Side-chain substitutions in a minibinder against CsgD

The target was the regulatory protein CsgD from Moritella, or possibly one domain of it.

Target sequence: MSDYPNVVLLSQPSLQVATLVSCLRAKLDIPVQQLREVAEVERISIDDNLLLLVDTDNLSAISQEQLKNKLKQYHGMFRLALINLSDDTTMENISTWPSIFGVFNKRDELDVVCKGIEKITEGEFWMPRRTLSSLISIYRSNKAVDLDKKPELTTREQEILRQLMTGSSNLEIADALYVSEHTIKSHLYNVFKKIKVKNRLQAVSWAKENLI

Starting minibinder sequence: SKREKKILKYLESKNYTEDEYYNEYINILQQLKYGKLLLKYYINNPNYYGEDDEEDEEDIEEIIEDLEESIEEAEDSIKALKKILRKARKKRKQ

Folding the sequences together gives this model.
């Protein structure tokens, strides 16, 4: 039975990273797969055996947000650890990462990092107890609230989305609701912001999944 | 439970589609799995790191109890969603 961990490191090459990978391979006696770009994460299997190591020092804030958004649907189905954290990283920032099991400061010694990663592959958390307590507090605040996280669309905004789903033009919607086409465009702009889509096609897709 | 019944009434009032209820069911299952791992680890590792960031025993016990309650609420939500999804399946067959 192949129950050994699948360790994937997302980072740019550096001497520090190469040294860490060498330590992990020797200590874990398994391959460590290296990825350089967030887009490559789509090519790995996300399951209970995955430990994803994210080097935050070498990813832009935009790339980090893209990664978090991709991983959100897999919360609780894999393990994640952050490496090379700066001293000013907040607990709020750490808590936004799905499936977080560990945090490693850039100042942590190599032996400590390797030991921590080994413990995470064994199913343990590796973080200060205060950080763990903060995660627990955030988890409590998210109870049952999943049903409240949907965007609050007004009755008018919901009606506009339903009309979009039927293929109605902005002018046709305006006529049906007794407003100007400009008013419909304004409502659509607000709706697109609320449901986080960029265009009409995406809004129709969202509505099919969320309204009816 | 009384909490489960409150959650069921709340969920039914939303008038979601069957697919929307299923997505919420899956989301809560995933959150429950992570929460159970958090609880297990927190209970078993009261002084994991060598730093003196230790919480008071009364604070630790309160945190555990609050997390246990959150897990129970998630479990009740799952039960309520299963009832809704079973009812929706029966209506499709009729």
């Amino acid at each position: 039975m192949s129950d050994y961990p699948n360790v994937v490191l997302l980072s740019q090459p550096s001497l520090q990273v190469a040294t860490l990978v060498s330590c992990l391979r020797a200590k874990l006696d398994i391959p460590v797969q290296q990825l350089r770009e967030v887009a490559e994460v789509e090519r790995i299997s996300i399951d209970d055996n995955l430990l994803l190591l994210v080097d935050t020092d070498n990813l832009s804030a935009i790339s980090q947000e893209q990664l978090k958004n991709k991983l959100k649907q897999y919360h609780g189905m894999f393990r994640l650890a952050l490496i090379n954290l700066s001293d000013d990283t907040t607990m709020e920032n750490i808590s936004t990462w799905p499936s977080i099991f560990g945090v490693f400061n850039k100042r942590d010694e190599l032996d400590v990092v390797c030991k921590g990663i080994e413990k995470i592959t064994e199913g343990e958390f590796w973080m200060p107890r205060r950080t763990l307590s903060s995660l627990i507090s955030i988890y409590r605040s998210n109870k049952a609230v999943d049903l409240d996280k949907k965007p609050e669309l007004t009755t008018r905004e919901q009606e506009i989305l339903r009309q979009l789903m039927t293929g109605s033009s902005n002018l046709e919607i305006a006529d049906a609701l007794y407003v100007s086409e400009h008013t419909i465009k304004s409502h659509l702009y607000n709706v697109f912001k609320k449901i986080k889509v960029k265009n009409r096609l995406q809004a129709v897709s969202w509505a099919k999944e969320n309204l009816i | 439970s009384k909490r489960e019944k409150k959650i069921l009434k709340y969920l039914e009032s939303k008038n979601y589609t069957e697919d929307e209820y299923y997505n919420e069911y899956i989301n809560i299952l995933q959150q429950l799995k992570y929460g159970k791992l958090l609880l297990k680890y927190y209970i078993n590792n009261p002084n994991y790191y060598g730093e003196d960031d230790e919480e008071d025993e009364e604070d630790i016990e309160e945190i555990i109890e609050d997390l246990e309650e959150s897990i129970e609420e998630a479990e009740d939500s799952i039960k309520a969603l299963k009832k809704i999804l079973r009812k929706a399946r029966k209506k499709r067959k009729q």

All structures and binding effects described here were predicted by computation, and none is an experimental finding.

In the first trial, predicted affinity following Y34E/Y48F turned out lower than that of the starting design, which served as the reference. Binder Tyr34, in helix 2, had rested against target His75, Ser99, Phe101 and Phe125 and hydrogen-bonded to the Ile100 backbone, while binder Tyr48, in a loop, lay against target Trp126. The variant could not be placed reliably. A charged glutamate probably suited the aromatic surroundings of position 34 poorly, although neither substitution was tested alone.

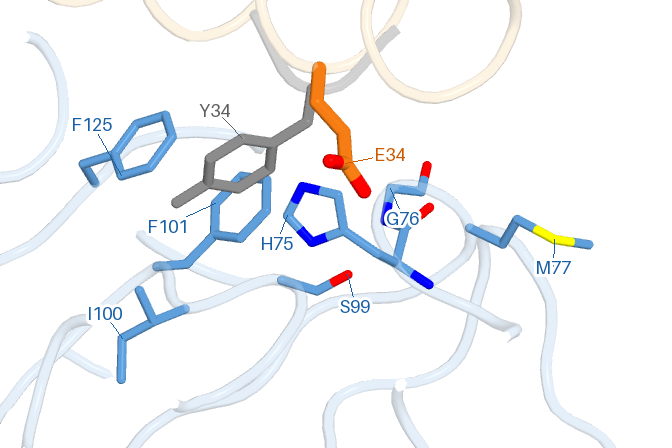
Y34E near target His75, Phe101 and Phe125, with the variant laid onto the earlier pose, the old side chain gray, the new one orange and target residues blue. Dashes in these pictures mark polar contacts in a single prediction; the discussion ignores those that don't recur across predictions.

The modelled affinity of K14R/E24V/Y42E/Y49K came out behind the reference, with no dependable binding geometry. Binder positions 14 and 24 had made no lasting contact. Binder Tyr42, however, had lain against target Arg129, Leu132 and Ile136 and hydrogen-bonded to Ser133, and binder Tyr49 had met target Trp126 and Met127. Exchanging these rings for charged side chains plausibly removed useful nonpolar contact.

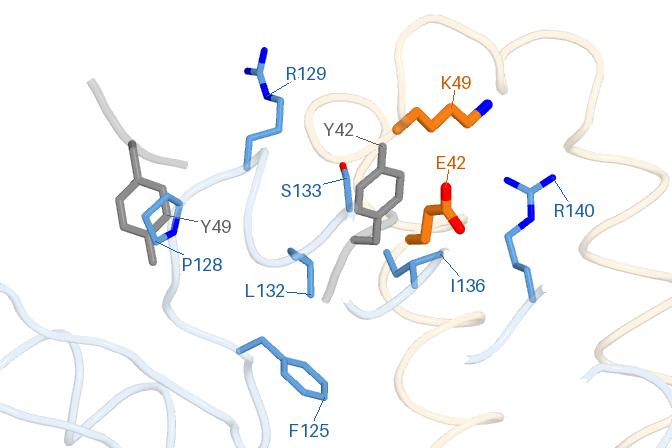
Y42E and Y49K with target Arg129, Leu132, Ser133 and Ile136.

Introducing I28M/K33I/E55F/L67M left predicted affinity about unchanged. The binder gave up the salt bridge from Lys33 to target Asp48 and the hydrogen bond from Glu55 to target Ser133, while its new Met28 reached target Ala144. In helix 3, binder Met67 covered target Ile136 and Tyr139 as leucine had. Either the polar links contributed little or their loss was offset.

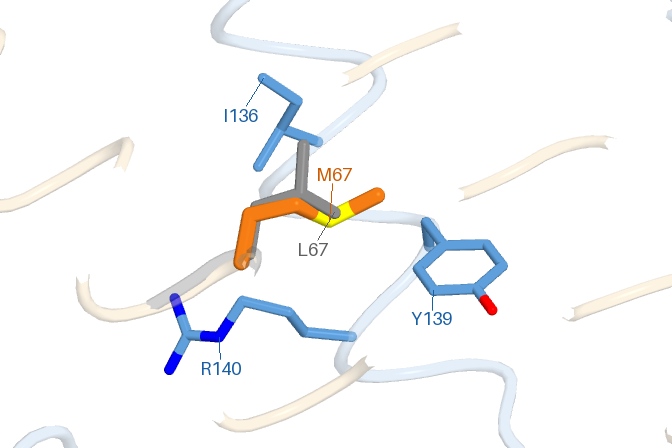
L67M beside target Ile136 and Tyr139, with the old binder laid onto the new pose.

Following L11M/Y41L, predicted binding was reduced and the pose became uncertain. Binder Leu11 had no persistent partner, whereas binder Tyr41 had touched target Glu124, Phe125 and Leu132 and hydrogen-bonded to the Phe125 backbone. A leucine side chain cannot make that bond, which may have mattered in this version of the interface.

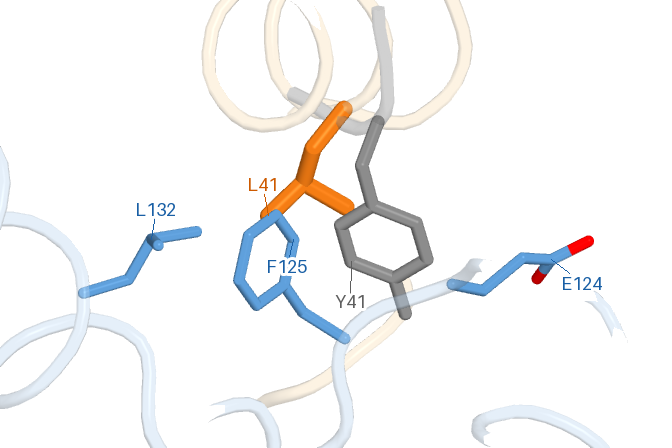
Y41L with target Glu124, Phe125 and Leu132.

Predicted affinity following L37F turned out essentially the same. Binder Leu37, in helix 2, had touched target Phe101, and the larger ring also reached Gly123 and Phe125. The pose shifted and further contacts formed, including one from binder Leu38 to target Tyr139. The site thus appeared to accommodate more bulk without rewarding it.

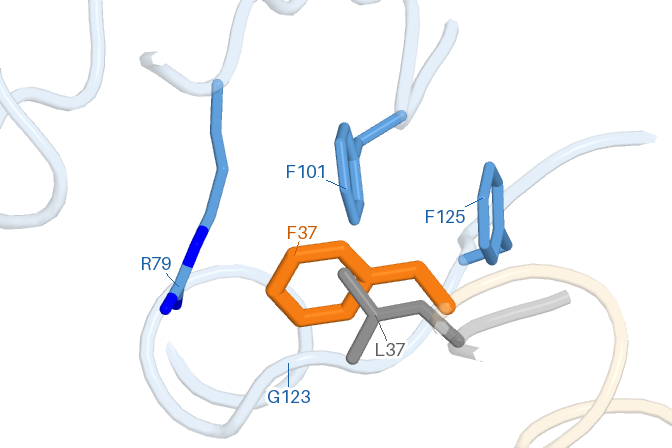
L37F with target Phe101, Gly123 and Phe125.

The computed affinity of Y10H came out roughly even with the reference. Binder Tyr10, in helix 1, had only grazed target Leu147, so there was apparently little to lose. The histidine variant had no trustworthy pose, however, which left the tie hard to interpret.

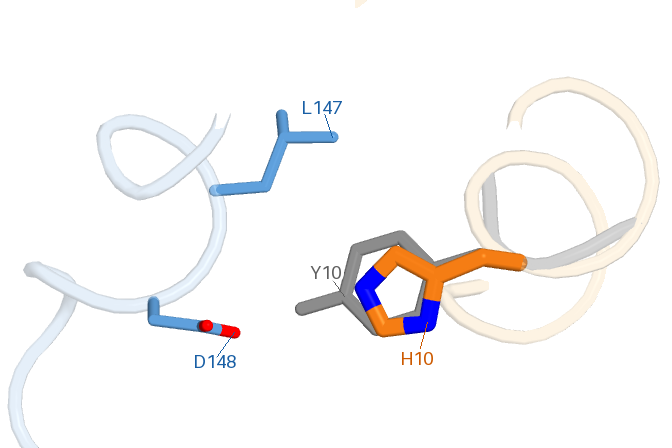
Y10H near target Leu147 and Asp148, with the variant laid onto the earlier pose.

Introducing N45Y greatly increased predicted affinity, and this variant became the reference. Binder Asn45, in the loop after helix 2, had hydrogen-bonded through its backbone to target Arg129. Tyrosine lay against target Pro128 and Arg129 and hydrogen-bonded to the backbone of Met127 and Arg129. Binder Asp53 and Ile60 also came into contact with that arginine. The gain belonged to this single substitution, probably because tyrosine offered the target loop both a broad ring and a hydrogen-bonding group.

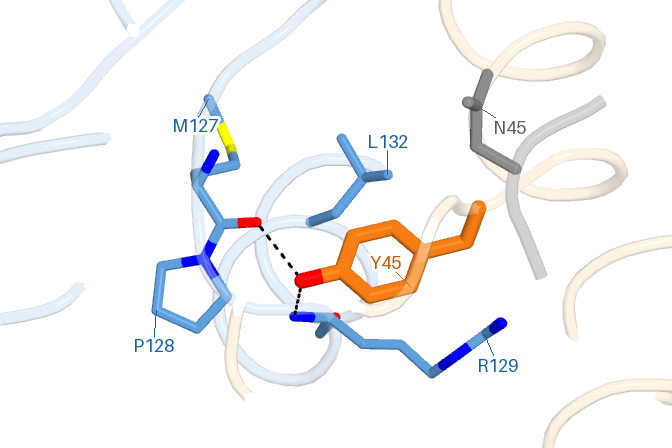
N45Y with target Met127, Pro128, Arg129 and Leu132.

Following N27S/A74R, predicted binding was enhanced, and both substitutions entered the reference. Binder position 27 remained marginal, trading a faint contact with target Ala144 for one with Met77. In helix 3, binder Ala74 had lacked a steady partner, but arginine extended along target Tyr139, hydrogen-bonding to it and to the backbone of Tyr139 and Asn142. Its length and hydrogen-bond donors made it the likelier contributor, although the pair was not separated.

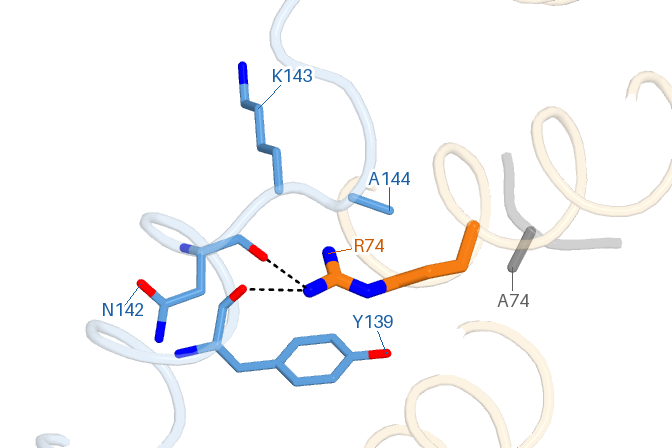
A74R with target Tyr139, Asn142 and Lys143.

Predicted affinity following K6E/Q31N/Y41V/E51L turned out little changed. Binder Val41 still touched target Phe125 but lost the tyrosine's hydrogen bond and its contact with Leu132. Binder Asn31 kept a backbone hydrogen bond to target Tyr139 and added packing there, while binder Tyr48 gained a hydrogen bond to target Glu124. Binder Glu6 loosened its hold on target Leu147, and Leu51 lost a faint contact with target Arg130. Tyr41 was therefore dispensable in this binder, perhaps because of these compensations or the earlier additions.

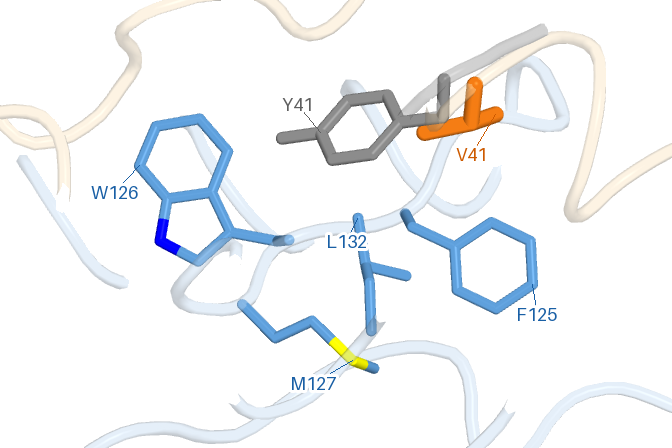
Y41V with target Phe125 and Leu132.

The modelled affinity of L11F/Y45H/L67I/E73N fell behind the reference. Binder His45 kept the hydrogen bond to the target Met127 backbone but lost the one to Arg129, along with the Pro128 contact. Binder Tyr42 also lost its bond to target Ser133. Binder Phe11 and Ile67 retained their partners, and Asn73 gained hydrogen bonds to the backbone of target Ala144 and Val145. The smaller ring at position 45 was a plausible cause of the decline.

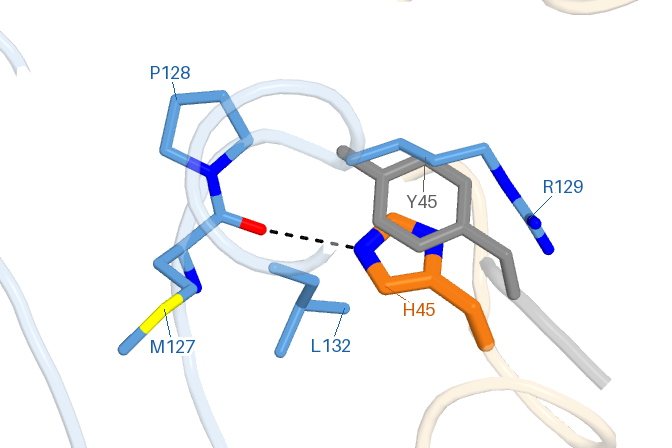
Y45H with target Met127, Pro128, Arg129 and Leu132.

Introducing Y45D/I60E/D66E/R74A sharply decreased predicted affinity. Binder Asp45 and Glu60 both formed salt bridges with target Arg129, and binder Glu66 stayed against target Arg140. Yet the backbone hydrogen bonds made by binder Tyr45 and Arg74 disappeared, and binder Tyr49 left target Met127 and Pro128. Pairing charges at an exposed surface, where water competes, apparently could not replace close packing and backbone recognition.

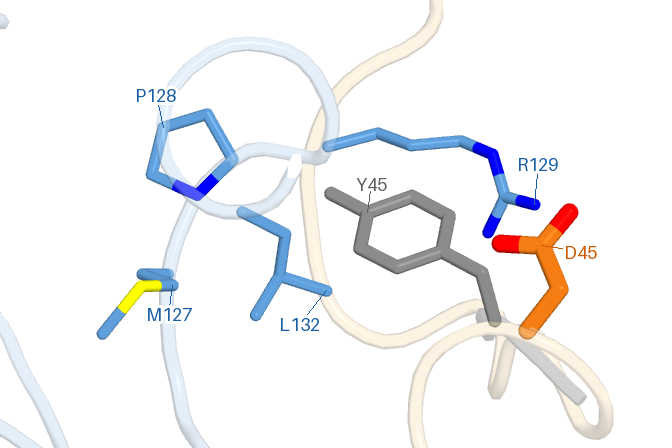
Y45D with target Met127, Pro128, Arg129 and Leu132.

Following D66L/E73D, predicted binding was largely unaltered. Binder Leu66 lay against target Arg140 as aspartate had, suggesting that this helix 3 position needed no negative charge. The shorter binder Asp73 lost a slight contact with target Lys143. Binder Asp53 gained contacts with target Pro128 and Arg129, without evident benefit.

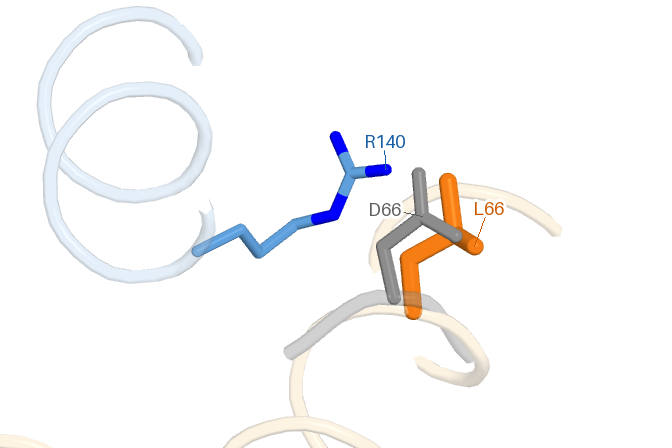
D66L beside target Arg140.

Predicted affinity following I7Y/L37F/L67V/S70W turned out lower. Binder Tyr7 touched target Leu147 instead of Val145, and binder Phe37 kept target Phe125 but left Phe101. Binder Val67 no longer reached target Tyr139, which binder Trp70 contacted as serine had. Although binder Tyr34 and Leu38 gained packing on that tyrosine, binder Arg74 lost its bond to the Tyr139 backbone and binder Tyr42 its bond to target Ser133. Redistributing bulk may have disturbed the fit around target Tyr139.

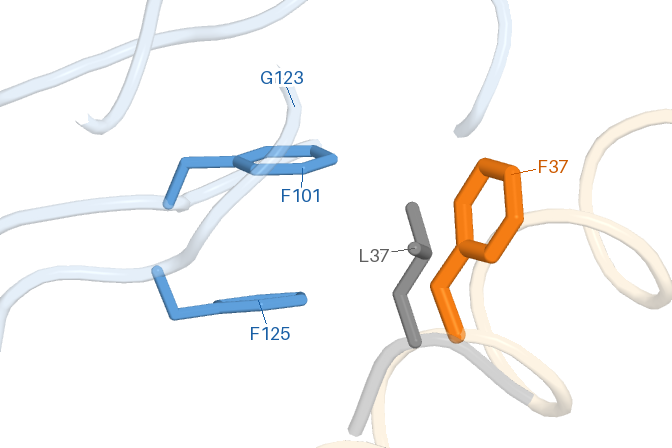
L37F with target Phe101, Gly123 and Phe125.

The computed affinity of Y10W/Q30N/D66L/E69D came out ahead, and the reference took on all four substitutions. Binder Tyr10 had by then settled against target Val145 and Leu147. Tryptophan kept those contacts and added packing and a hydrogen bond to the backbone of target Asp146, a natural role for its larger ring and NH group. Binder Asn30 still met target Gly76 and Met77, Leu66 still met target Arg140, and Asp69 had no stable partner. Binder Asp53 gained the same contacts as in the neutral D66L/E73D trial, so Trp10 was the most plausible source of the improvement, though it was not isolated.

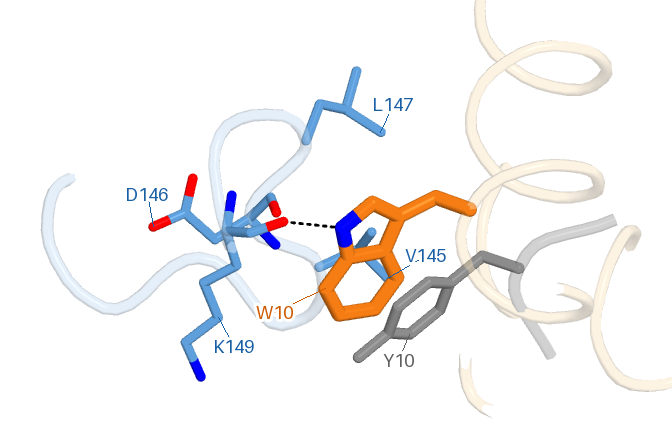
Y10W with target Val145, Asp146 and Leu147.

Introducing Y21Q greatly decreased predicted affinity and left the complex without a reliable pose. Binder Tyr21, in helix 2, had made no sustained contact with the target, so the interface did not explain the loss. Its ring may have supported the binder's own fold.

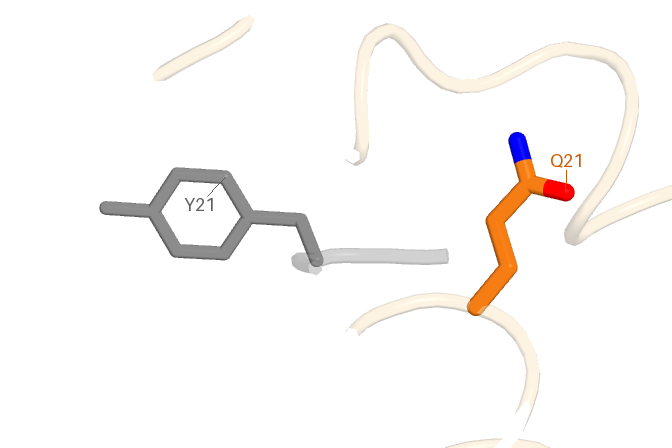
Y21Q, with the variant laid onto the earlier pose and no target residue close enough to be drawn.

Following L32F/Y34Q/Y41R/E55I, predicted binding was strongly reduced, and no convincing pose emerged. Binder Leu32 had only brushed target Tyr139, and binder Glu55 had touched target Arg129 and hydrogen-bonded to Ser133. Binder Tyr34 and Tyr41 had both rested on target Phe125 and bonded to the target backbone. Polar, flexible replacements probably covered this surface poorly. The result echoed the earlier loss with Y34E, though again the blame could not be assigned to one position.

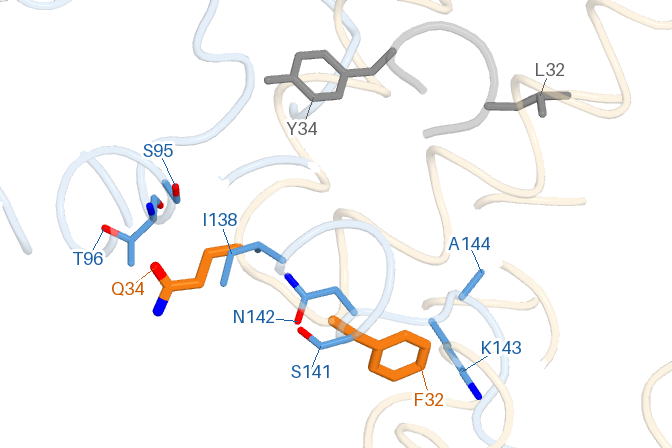
Y34Q and L32F, with the variant laid onto the earlier pose, near target residues including Ser95, Thr96, Ile138 and Asn142.

Predicted affinity following N15F/I60M/L66I/S70D turned out lower. Binder Phe15 only skimmed target His187, and binder Met60 drew back from target Arg129. Binder Ile66 still touched target Arg140, and binder Asp70 kept serine's contacts with target Tyr139 and Arg140 without forming a salt bridge. Elsewhere, binder Asp53 left target Pro128, and binder Tyr49 traded a hydrogen bond to target Trp126 for packing. These small rearrangements pointed to no clear cause.

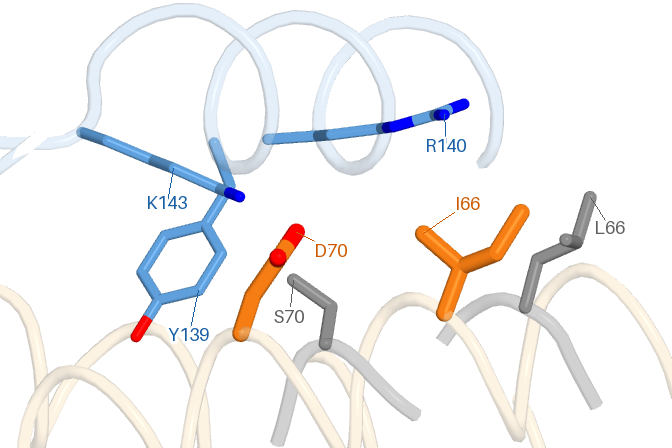
S70D and L66I with target Tyr139, Arg140 and Lys143.

The best design was thus the last reference, carrying Y10W/N27S/Q30N/N45Y/D66L/E69D/A74R. It was predicted to bind far better than the starting design, with a confidently modelled interface.

Final sequence: SKREKKILKWLESKNYTEDEYYNEYISILNQLKYGKLLLKYYINYPNYYGEDDEEDEEDIEEIIELLEDSIEEREDSIKALKKILRKARKKRKQ

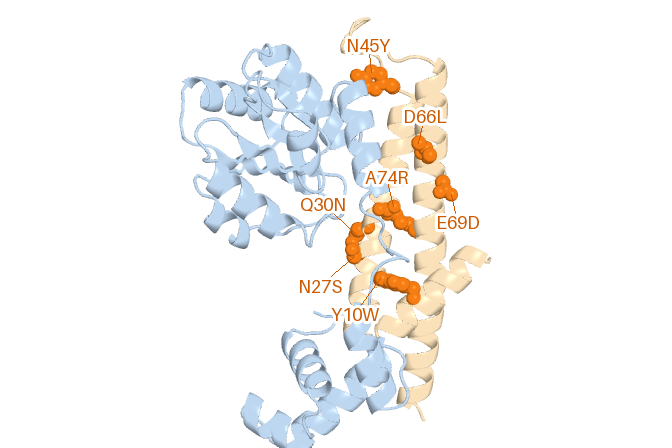
The final complex, with the target pale blue, the binder pale orange and side chains that differ from the start shown as orange spheres.

Overall, the predictions favored large side chains that combined packing with hydrogen bonds to the target backbone. The clearest case was binder Tyr45 against target Met127, Pro128 and Arg129. With less certain individual credit, they favored binder Arg74 at target Tyr139 and Asn142, and binder Trp10 along target Val145 to Leu147. They also favored keeping binder Tyr34 on target Phe101 and Phe125, Tyr42 on target Leu132 and Ile136, and Tyr49 beside target Trp126. Binder position 67 appeared to suit leucine or methionine, spanning target Ile136 and Tyr139, while positions 37, 66 and, in one setting, 41 allowed some variety.

The predictions disfavored variants that replaced the tyrosines at binder positions 34, 42, 45 and 49 with charged or smaller polar residues, even when salt bridges resulted. They did not reward added bulk for its own sake, and they favored preserving binder Tyr21 despite its lack of steady contact with the target.